# Side-chain swaps in a minibinder for a Sel1 repeat protein

The target is a Sel1 repeat family protein from a Verrucomicrobiales bacterium.

Target sequence: MLGWMYENGRGVKQNFALAAEWYRRAALQGLSVGQISLGLFYFHGAGVEKDPVKAYKWLLLSAGNGHEKAAKYCEEIARELTPAQVEVAREQAARFEAKPTLQVKPVHSGG

Starting binder: GPAQEAAAERVARGEELTEEERALVHLELLEEGRELQDKMSKREIRRMARRLYKKFGLPEEDLQAFLFVIFN

This is the structural model for those sequences.
């Protein structure tokens, strides 16, 4: 029983570090699954240091991409944040721009 | 989906997946698993995930990350 509890791993950063890196890459490209997964990792300190402000930011971005359960996660995380921290996360989410791996560099937008 | 289909072909040829291929399969399984949460029990999802992660030779830590994300 006790050994099992330790293996069900709270804050096991090294075991999840590679997954967190791939989630970050996916999240930066705007992929909802990466944004949700990275948000949950920041909320629980899995694979990264716990950071509920970053967690809220990534989950807000996932909700903007239409992921249906993102709002529930945002409610859970908001319970750990002050109003000022919520505003920081909202501002960071509002400034986010997805950066695809392959990008055409337009000189101008019109044709 | 497409990542799993491509990975299945490599496995059928006896080939190991690259790190990038494993990551793509992992991300695809996460998206599918989230869609199945309302249609399958936790036990069924866990059993299916273990079989798929073993089939594609994905690391145990990636399976644990999948379970963590799906059930938290």
């Amino acid at each position: 029983m006790l050994g099992w509890m330790y293996e069900n791993g709270r804050g096991v950063k090294q075991n999840f570090a590679l997954a967190a890196e791939w989630y970050r890459r996916a999240a930066l490209q705007g992929l909802s699954v990466g944004q949700i997964s990275l948000g949950l990792f920041y909320f629980h300190g899995a694979g990264v240091e716990k950071d509920p402000v970053k967690a809220y930011k990534w989950l807000l971005l996932s909700a903007g991409n239409g992921h249906e359960k993102a709002a529930k996660y945002c409610e859970e995380i908001a319970r750990e944040l002050t109003p000022a921290q919520v505003e920081v996360a909202r501002e960071q989410a509002a400034r986010f721009e997805a950066k695809p791996t392959l990008q055409v560099k337009p000189v101008h937008s019109g044709g | 989906g497409p990542a799993q289909e491509a990975a299945a072909e490599r496995v059928a040829r006896g080939e190991e997946l690259t790190e990038e291929e494993r990551a793509l399969v992992h991300l695809e399984l996460l998206e599918e698993g989230r869609e199945l949460q309302d249609k399958m029990s936790k036990r069924e999802i866990r059993r299916m995930a273990r079989r798929l992660y073993k089939k594609f030779g994905l690391p145990e830590e990636d399976l644990q990350a999948f379970l963590f994300v799906i059930f938290n």

All structures and binding effects described here are computed, not measured.

## Contacts along helices 2 and 4

For R34F and Q64R together, the model expects binding to rise sharply. On the binder's helix 2, R34 rests against target H67, whereas F34 spreads across V33, I36, L40, H67 and K69. An aromatic ring plausibly suits this largely nonpolar patch better than a charged group. On helix 4, Q64 lies against target F16, while R64 only grazes V12 and F16.

Elsewhere, binder Q37 gains a hydrogen bond to target Y73 and binder N72 meets target H44, while binder L30 loses target V33. The contacts point toward F34, though this variant cannot separate the swaps. Both enter the baseline.

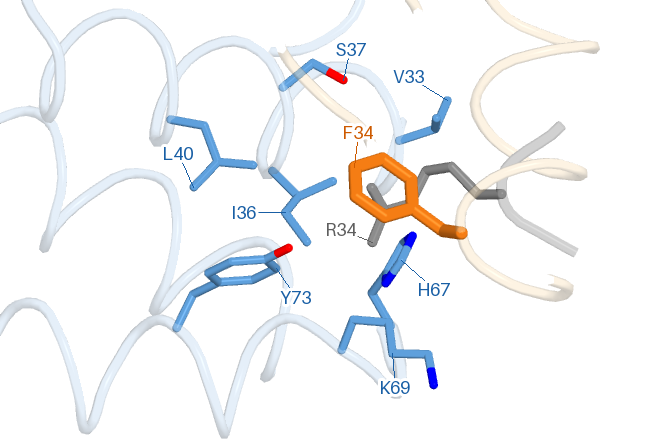
R34F, with the old side chain in gray, the new one in orange and target residues, including V33, I36, L40, H67 and K69, in blue. Here and below, any dashes link polar atoms that lie close in one sampled model; only those that persist from model to model count as bonds in the text.

Binding under E31W and E61N is predicted to be severely impaired. In the baseline, binder E31 sits against target V33, and binder E61 touches and hydrogen-bonds to target N15. The variant has no reliable pose. Tryptophan may be too bulky, or the shorter asparagine may miss N15, but neither explanation is tested alone. The baseline stays.

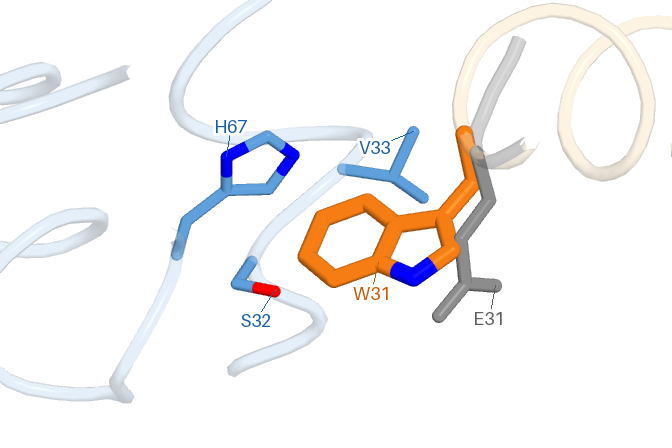
E31W laid onto the baseline pose, near target S32, V33 and H67.

Next is A65N, and its predicted consequence for complex formation: a large loss. Binder A65, on helix 4, lies against target F16; the asparagine contacts A19 instead. A larger, polar group probably fits poorly where a methyl meets an aromatic ring. Alanine stays.

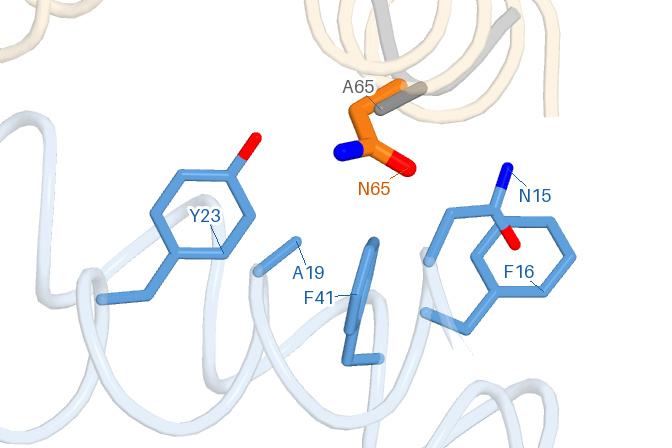
A65N among target N15, F16, A19, Y23 and F41.

Consider I70Y. It is expected to hurt binding badly. Binder I70, also on helix 4, only brushes target Y73, and the variant cannot be placed with confidence. So faint a contact does not explain the loss, though tyrosine might disturb the binder's own packing. The swap is dropped.

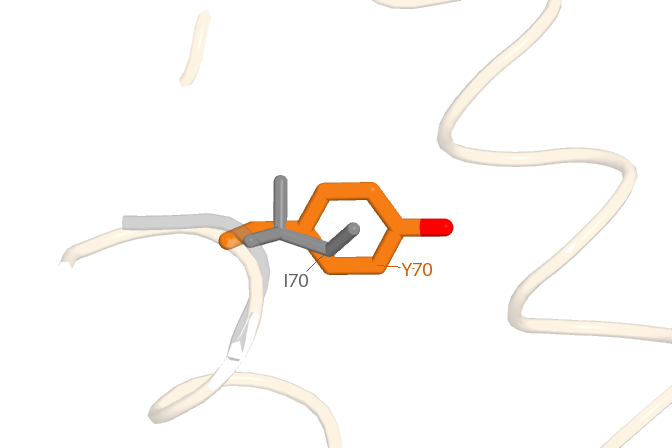
I70Y, with no target residue near enough to draw.

Within the binder, E19I and Q37D greatly decrease predicted affinity. Both lie on helix 2. Isoleucine at 19 leans on target W22, as glutamate does. Aspartate at 37, shorter than glutamine and charged, loses the hydrogen bond to target Y73 and finds no stable partner. The salt bridge from binder D38 to target K69 also disappears. These lost polar contacts are the likelier cause, although E19I is not cleared. Neither swap is kept.

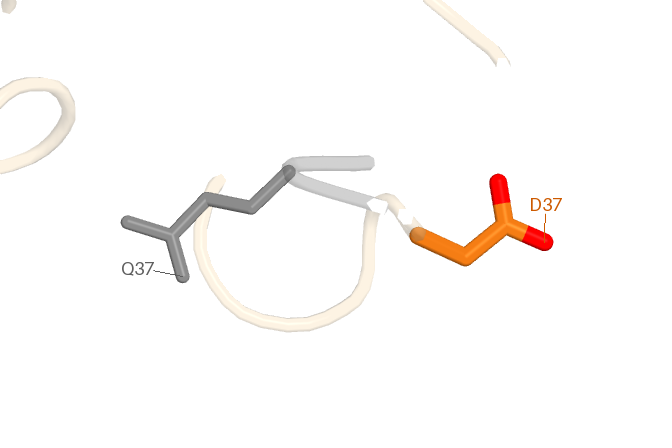
Q37D, with the old binder laid onto the new pose and no target residue within drawing range.

For D38E and E61P, the model expects binding to fall steeply. In the binder's loop after helix 2, glutamate keeps the charge of D38, yet the salt bridge to target K69 fades to a glancing touch. Proline at 61 still contacts target N15 but lacks the glutamate's hydrogen bond. Binder Q37 also loses its bond to target Y73. The precise geometry of these polar pairs appears to matter, and the baseline stands.

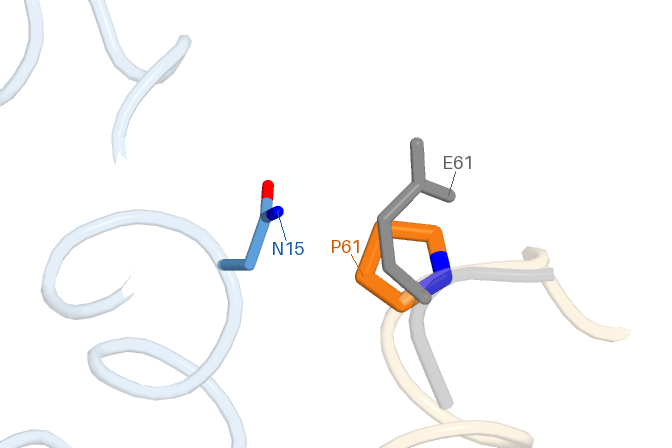
E61P beside target N15.

## The C-terminus and the helical face

Binding under N72Q is predicted to improve. As asparagine, the binder's last residue simply rests on target H44. Glutamine keeps that contact, hydrogen-bonds to H44 and reaches target L40. Its extra methylene probably brings the amide within bonding distance while adding nonpolar surface. Binder R64 also settles against target Q14. Q72 joins F34 and R64 in the baseline.

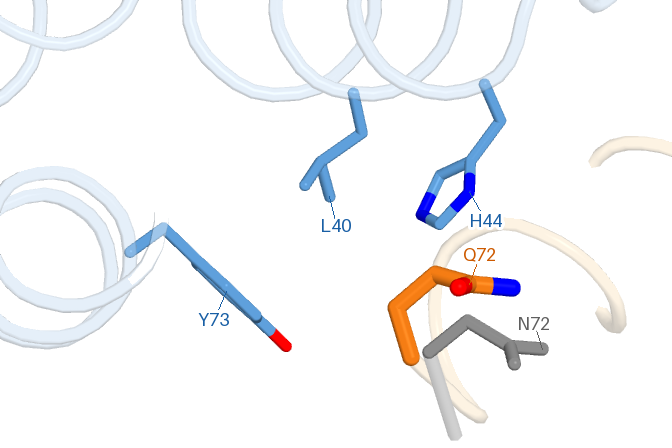
N72Q with target L40, H44 and Y73.

The pair L30M and A65V gives a large predicted loss in complex formation. Binder L30, on helix 2, sits against target Y23, while methionine only skims Y23, V33 and S37. Valine at 65 extends from target F16 to A19, Y23 and F41, and binder R64 loses target Q14. Touching more residues need not mean fitting better. Together with A65N, this suggests limited room at 65, though L30M may share the blame. Both swaps are dropped.

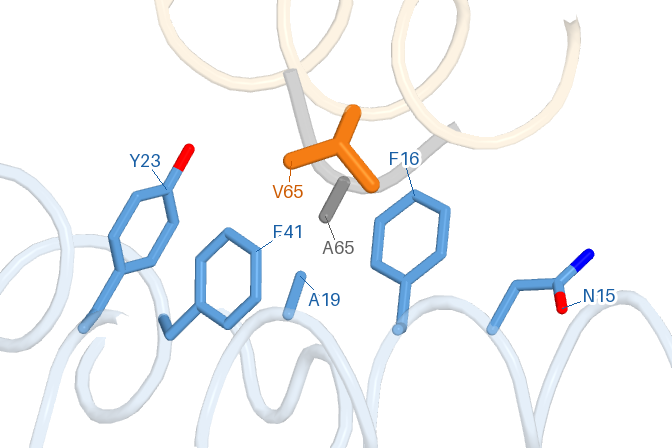
A65V amid target N15, F16, A19, Y23 and F41.

Take Q37M. The model says it hurts binding. Methionine has roughly glutamine's reach but no amide, and the hydrogen bond to target Y73 gives way to a faint touch. The contact between binder R64 and target Q14 goes too. Since aspartate also loses the Y73 bond, position 37 seems to need both length and a hydrogen-bonding tip. Q37 stays.

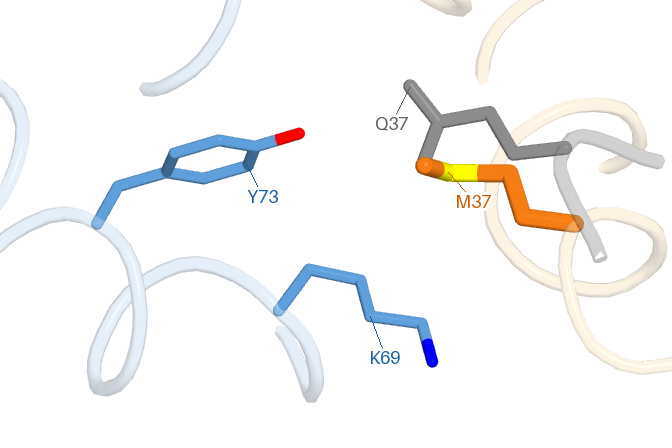
Q37M near target K69 and Y73.

Within the binder, L27I and V69L leave predicted affinity about the same. On helix 2, L27 covers target Y23, A26 and V33, whereas isoleucine keeps only Y23. On helix 4, V69 contacts target S37 and F41, and leucine adds Y23 and L40. Binder E20 also picks up target W22. Gains and losses may cancel, or both sites may tolerate similar aliphatic side chains. The baseline is unchanged.

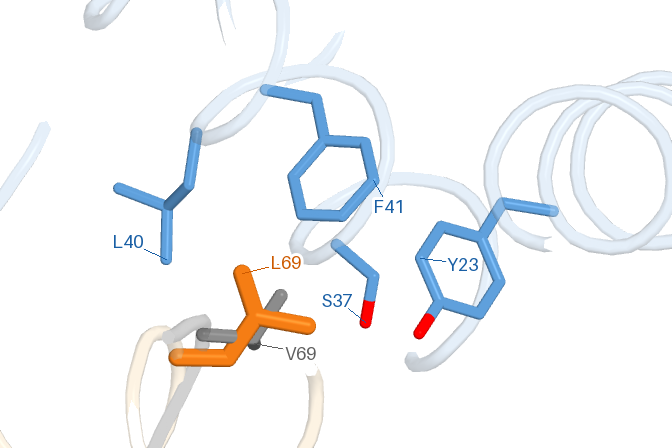
V69L with target Y23, S37, L40 and F41.

For F66Y and Q72L, the model expects binding to fall. Binder F66, on helix 4, hardly reaches target Y23, and tyrosine makes no lasting contact. Leucine at 72 keeps target L40 and H44 and adds Y73, but cannot hydrogen-bond to H44. Binder E20 gains target W22, while binder R64 loses target Q14. The missing hydrogen bond is a plausible cause, though the new hydroxyl at 66 could contribute. Neither swap is carried forward.

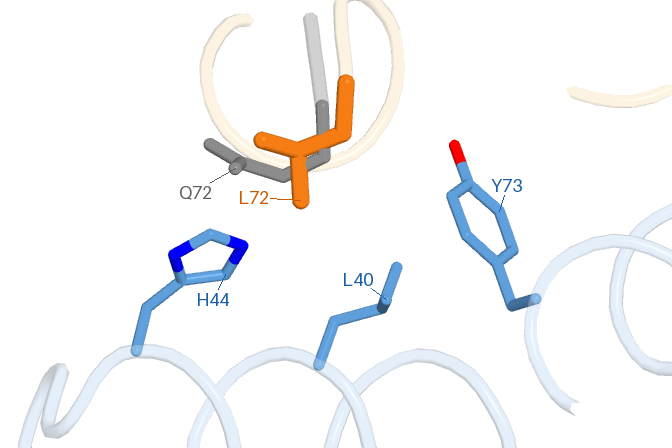
Q72L next to target L40, H44 and Y73.

## Around target F16, Y23 and H44

Binding under R64Q is predicted to be roughly preserved. This restores the starting residue, and glutamine lies against target Q14 and F16 just as arginine does. The positive charge therefore seems dispensable, which suggests that R34F supplies most of the first variant's gain. The baseline retains R64.

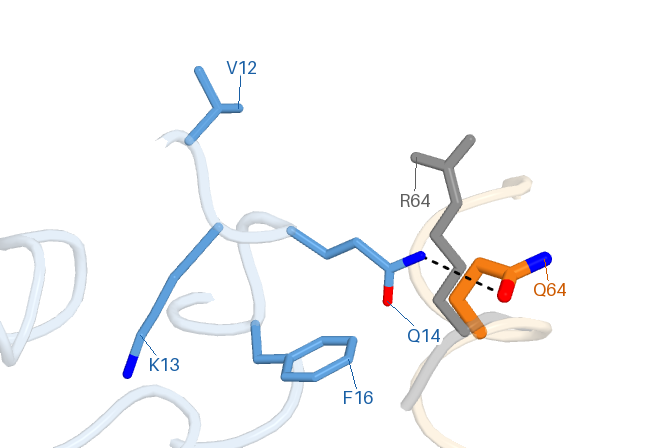
R64Q alongside target V12, K13, Q14 and F16.

With H26K, the predicted consequence for complex formation is a large loss. Binder H26, on helix 2, both rests against target Y23 and hydrogen-bonds to it. With lysine, the model finds no convincing pose. A flexible, charged chain probably cannot replace a ring that supplies both a flat surface and a well-placed polar atom. Histidine stays.

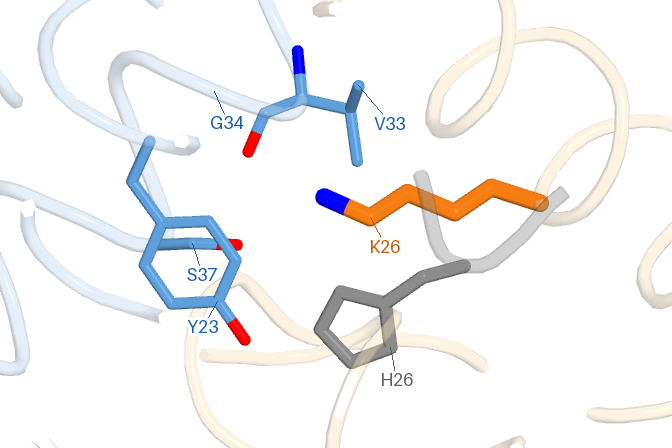
H26K overlaid on the baseline pose, with target Y23, V33, G34 and S37.

Now consider L27R and L30R. Together they are expected to hurt binding severely. Both binder leucines sit against target Y23, and L27 also covers A26 and V33. No dependable pose emerges with the arginines. Burying long, charged side chains against this nonpolar surface is probably costly, although their separate effects are unknown. The leucines remain.

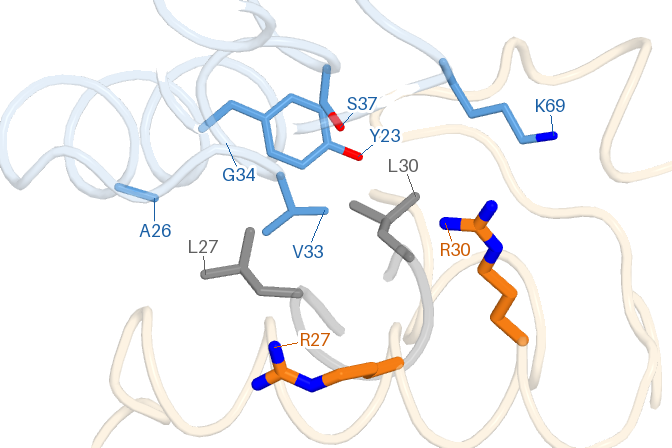
L27R and L30R overlaid on the baseline pose, with target residues including Y23, A26 and V33.

Within the binder, E31V and R64L greatly decrease predicted affinity. Valine at 31 still touches target V33, as glutamate does, and leucine at 64 keeps target F16 but loses Q14. The pose shifts, with binder L27 losing target V33 and binder Q37 losing its hydrogen bond to target Y73. The local contacts do not reveal which swap moves the binder. Both are dropped.

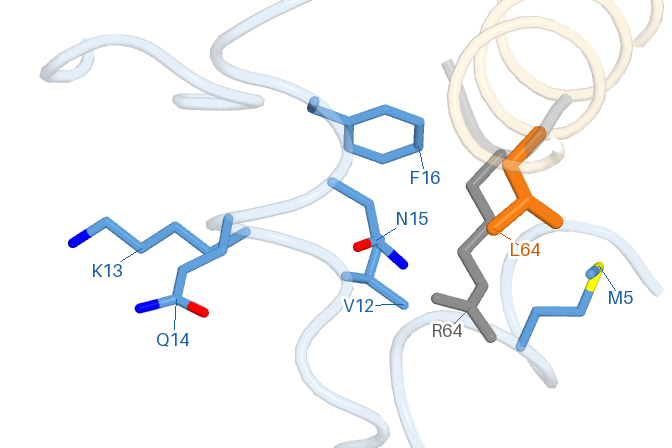
R64L near target residues including V12, Q14 and F16.

For Q72F, the model expects binding to fall. Glutamine's contact and hydrogen bond with target H44 vanish, and the ring only grazes target L40 and Y73. Binder R64 again loses target Q14. Of the residues tried at 72, only glutamine bonds to H44, which likely explains its advantage over asparagine, leucine and phenylalanine. Q72 stays.

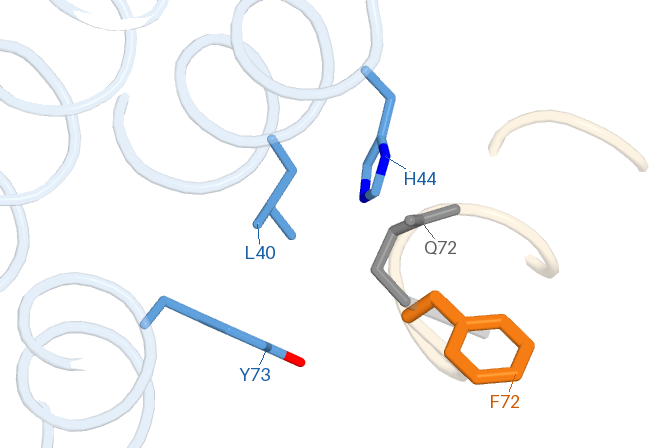
Q72F with target L40, H44 and Y73.

## The interface as a whole

The best design carries R34F, Q64R and N72Q. It is predicted to bind far better than the starting binder, and its interface is modelled with confidence.

Final binder: GPAQEAAAERVARGEELTEEERALVHLELLEEGFELQDKMSKREIRRMARRLYKKFGLPEEDLRAFLFVIFQ

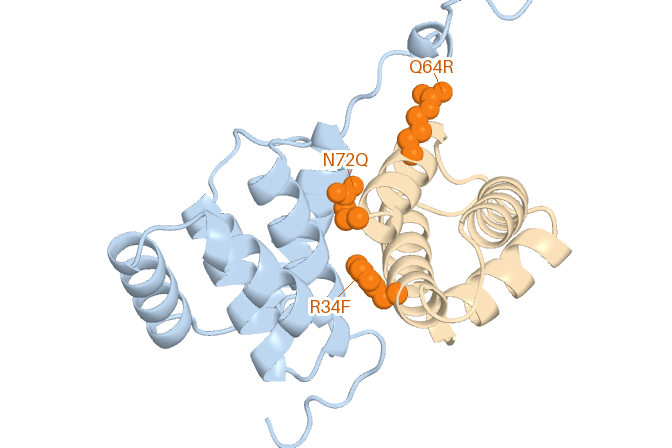
The final complex, with the target in pale blue, the binder in pale orange and the side chains changed by R34F, Q64R and N72Q as orange spheres.

On the binder's helix 2, the predictions favor phenylalanine at 34 over the target patch around V33, I36 and L40. They favor histidine at 26 and leucine at 30 against target Y23, with an aliphatic side chain at 27. Binder E19 and A23 cover target W22.

On helix 4, they favor a small alanine at 65 against target F16, arginine or glutamine at 64, and an aliphatic residue at 69 against target S37 and F41. Binder F68 spans target F16, F41, H44 and A46, but is never varied.

The preferred polar contacts appear to depend on reach: binder Q37 to target Y73, binder D38 to target K69, and binder Q72 to target H44. The predictions argue against nonpolar replacements for those glutamines, lysine at 26, paired arginines at 27 and 30, larger residues at 65 and tyrosine at 70. They also favor leaving binder E31 and E61 alone, though that evidence comes only from paired swaps.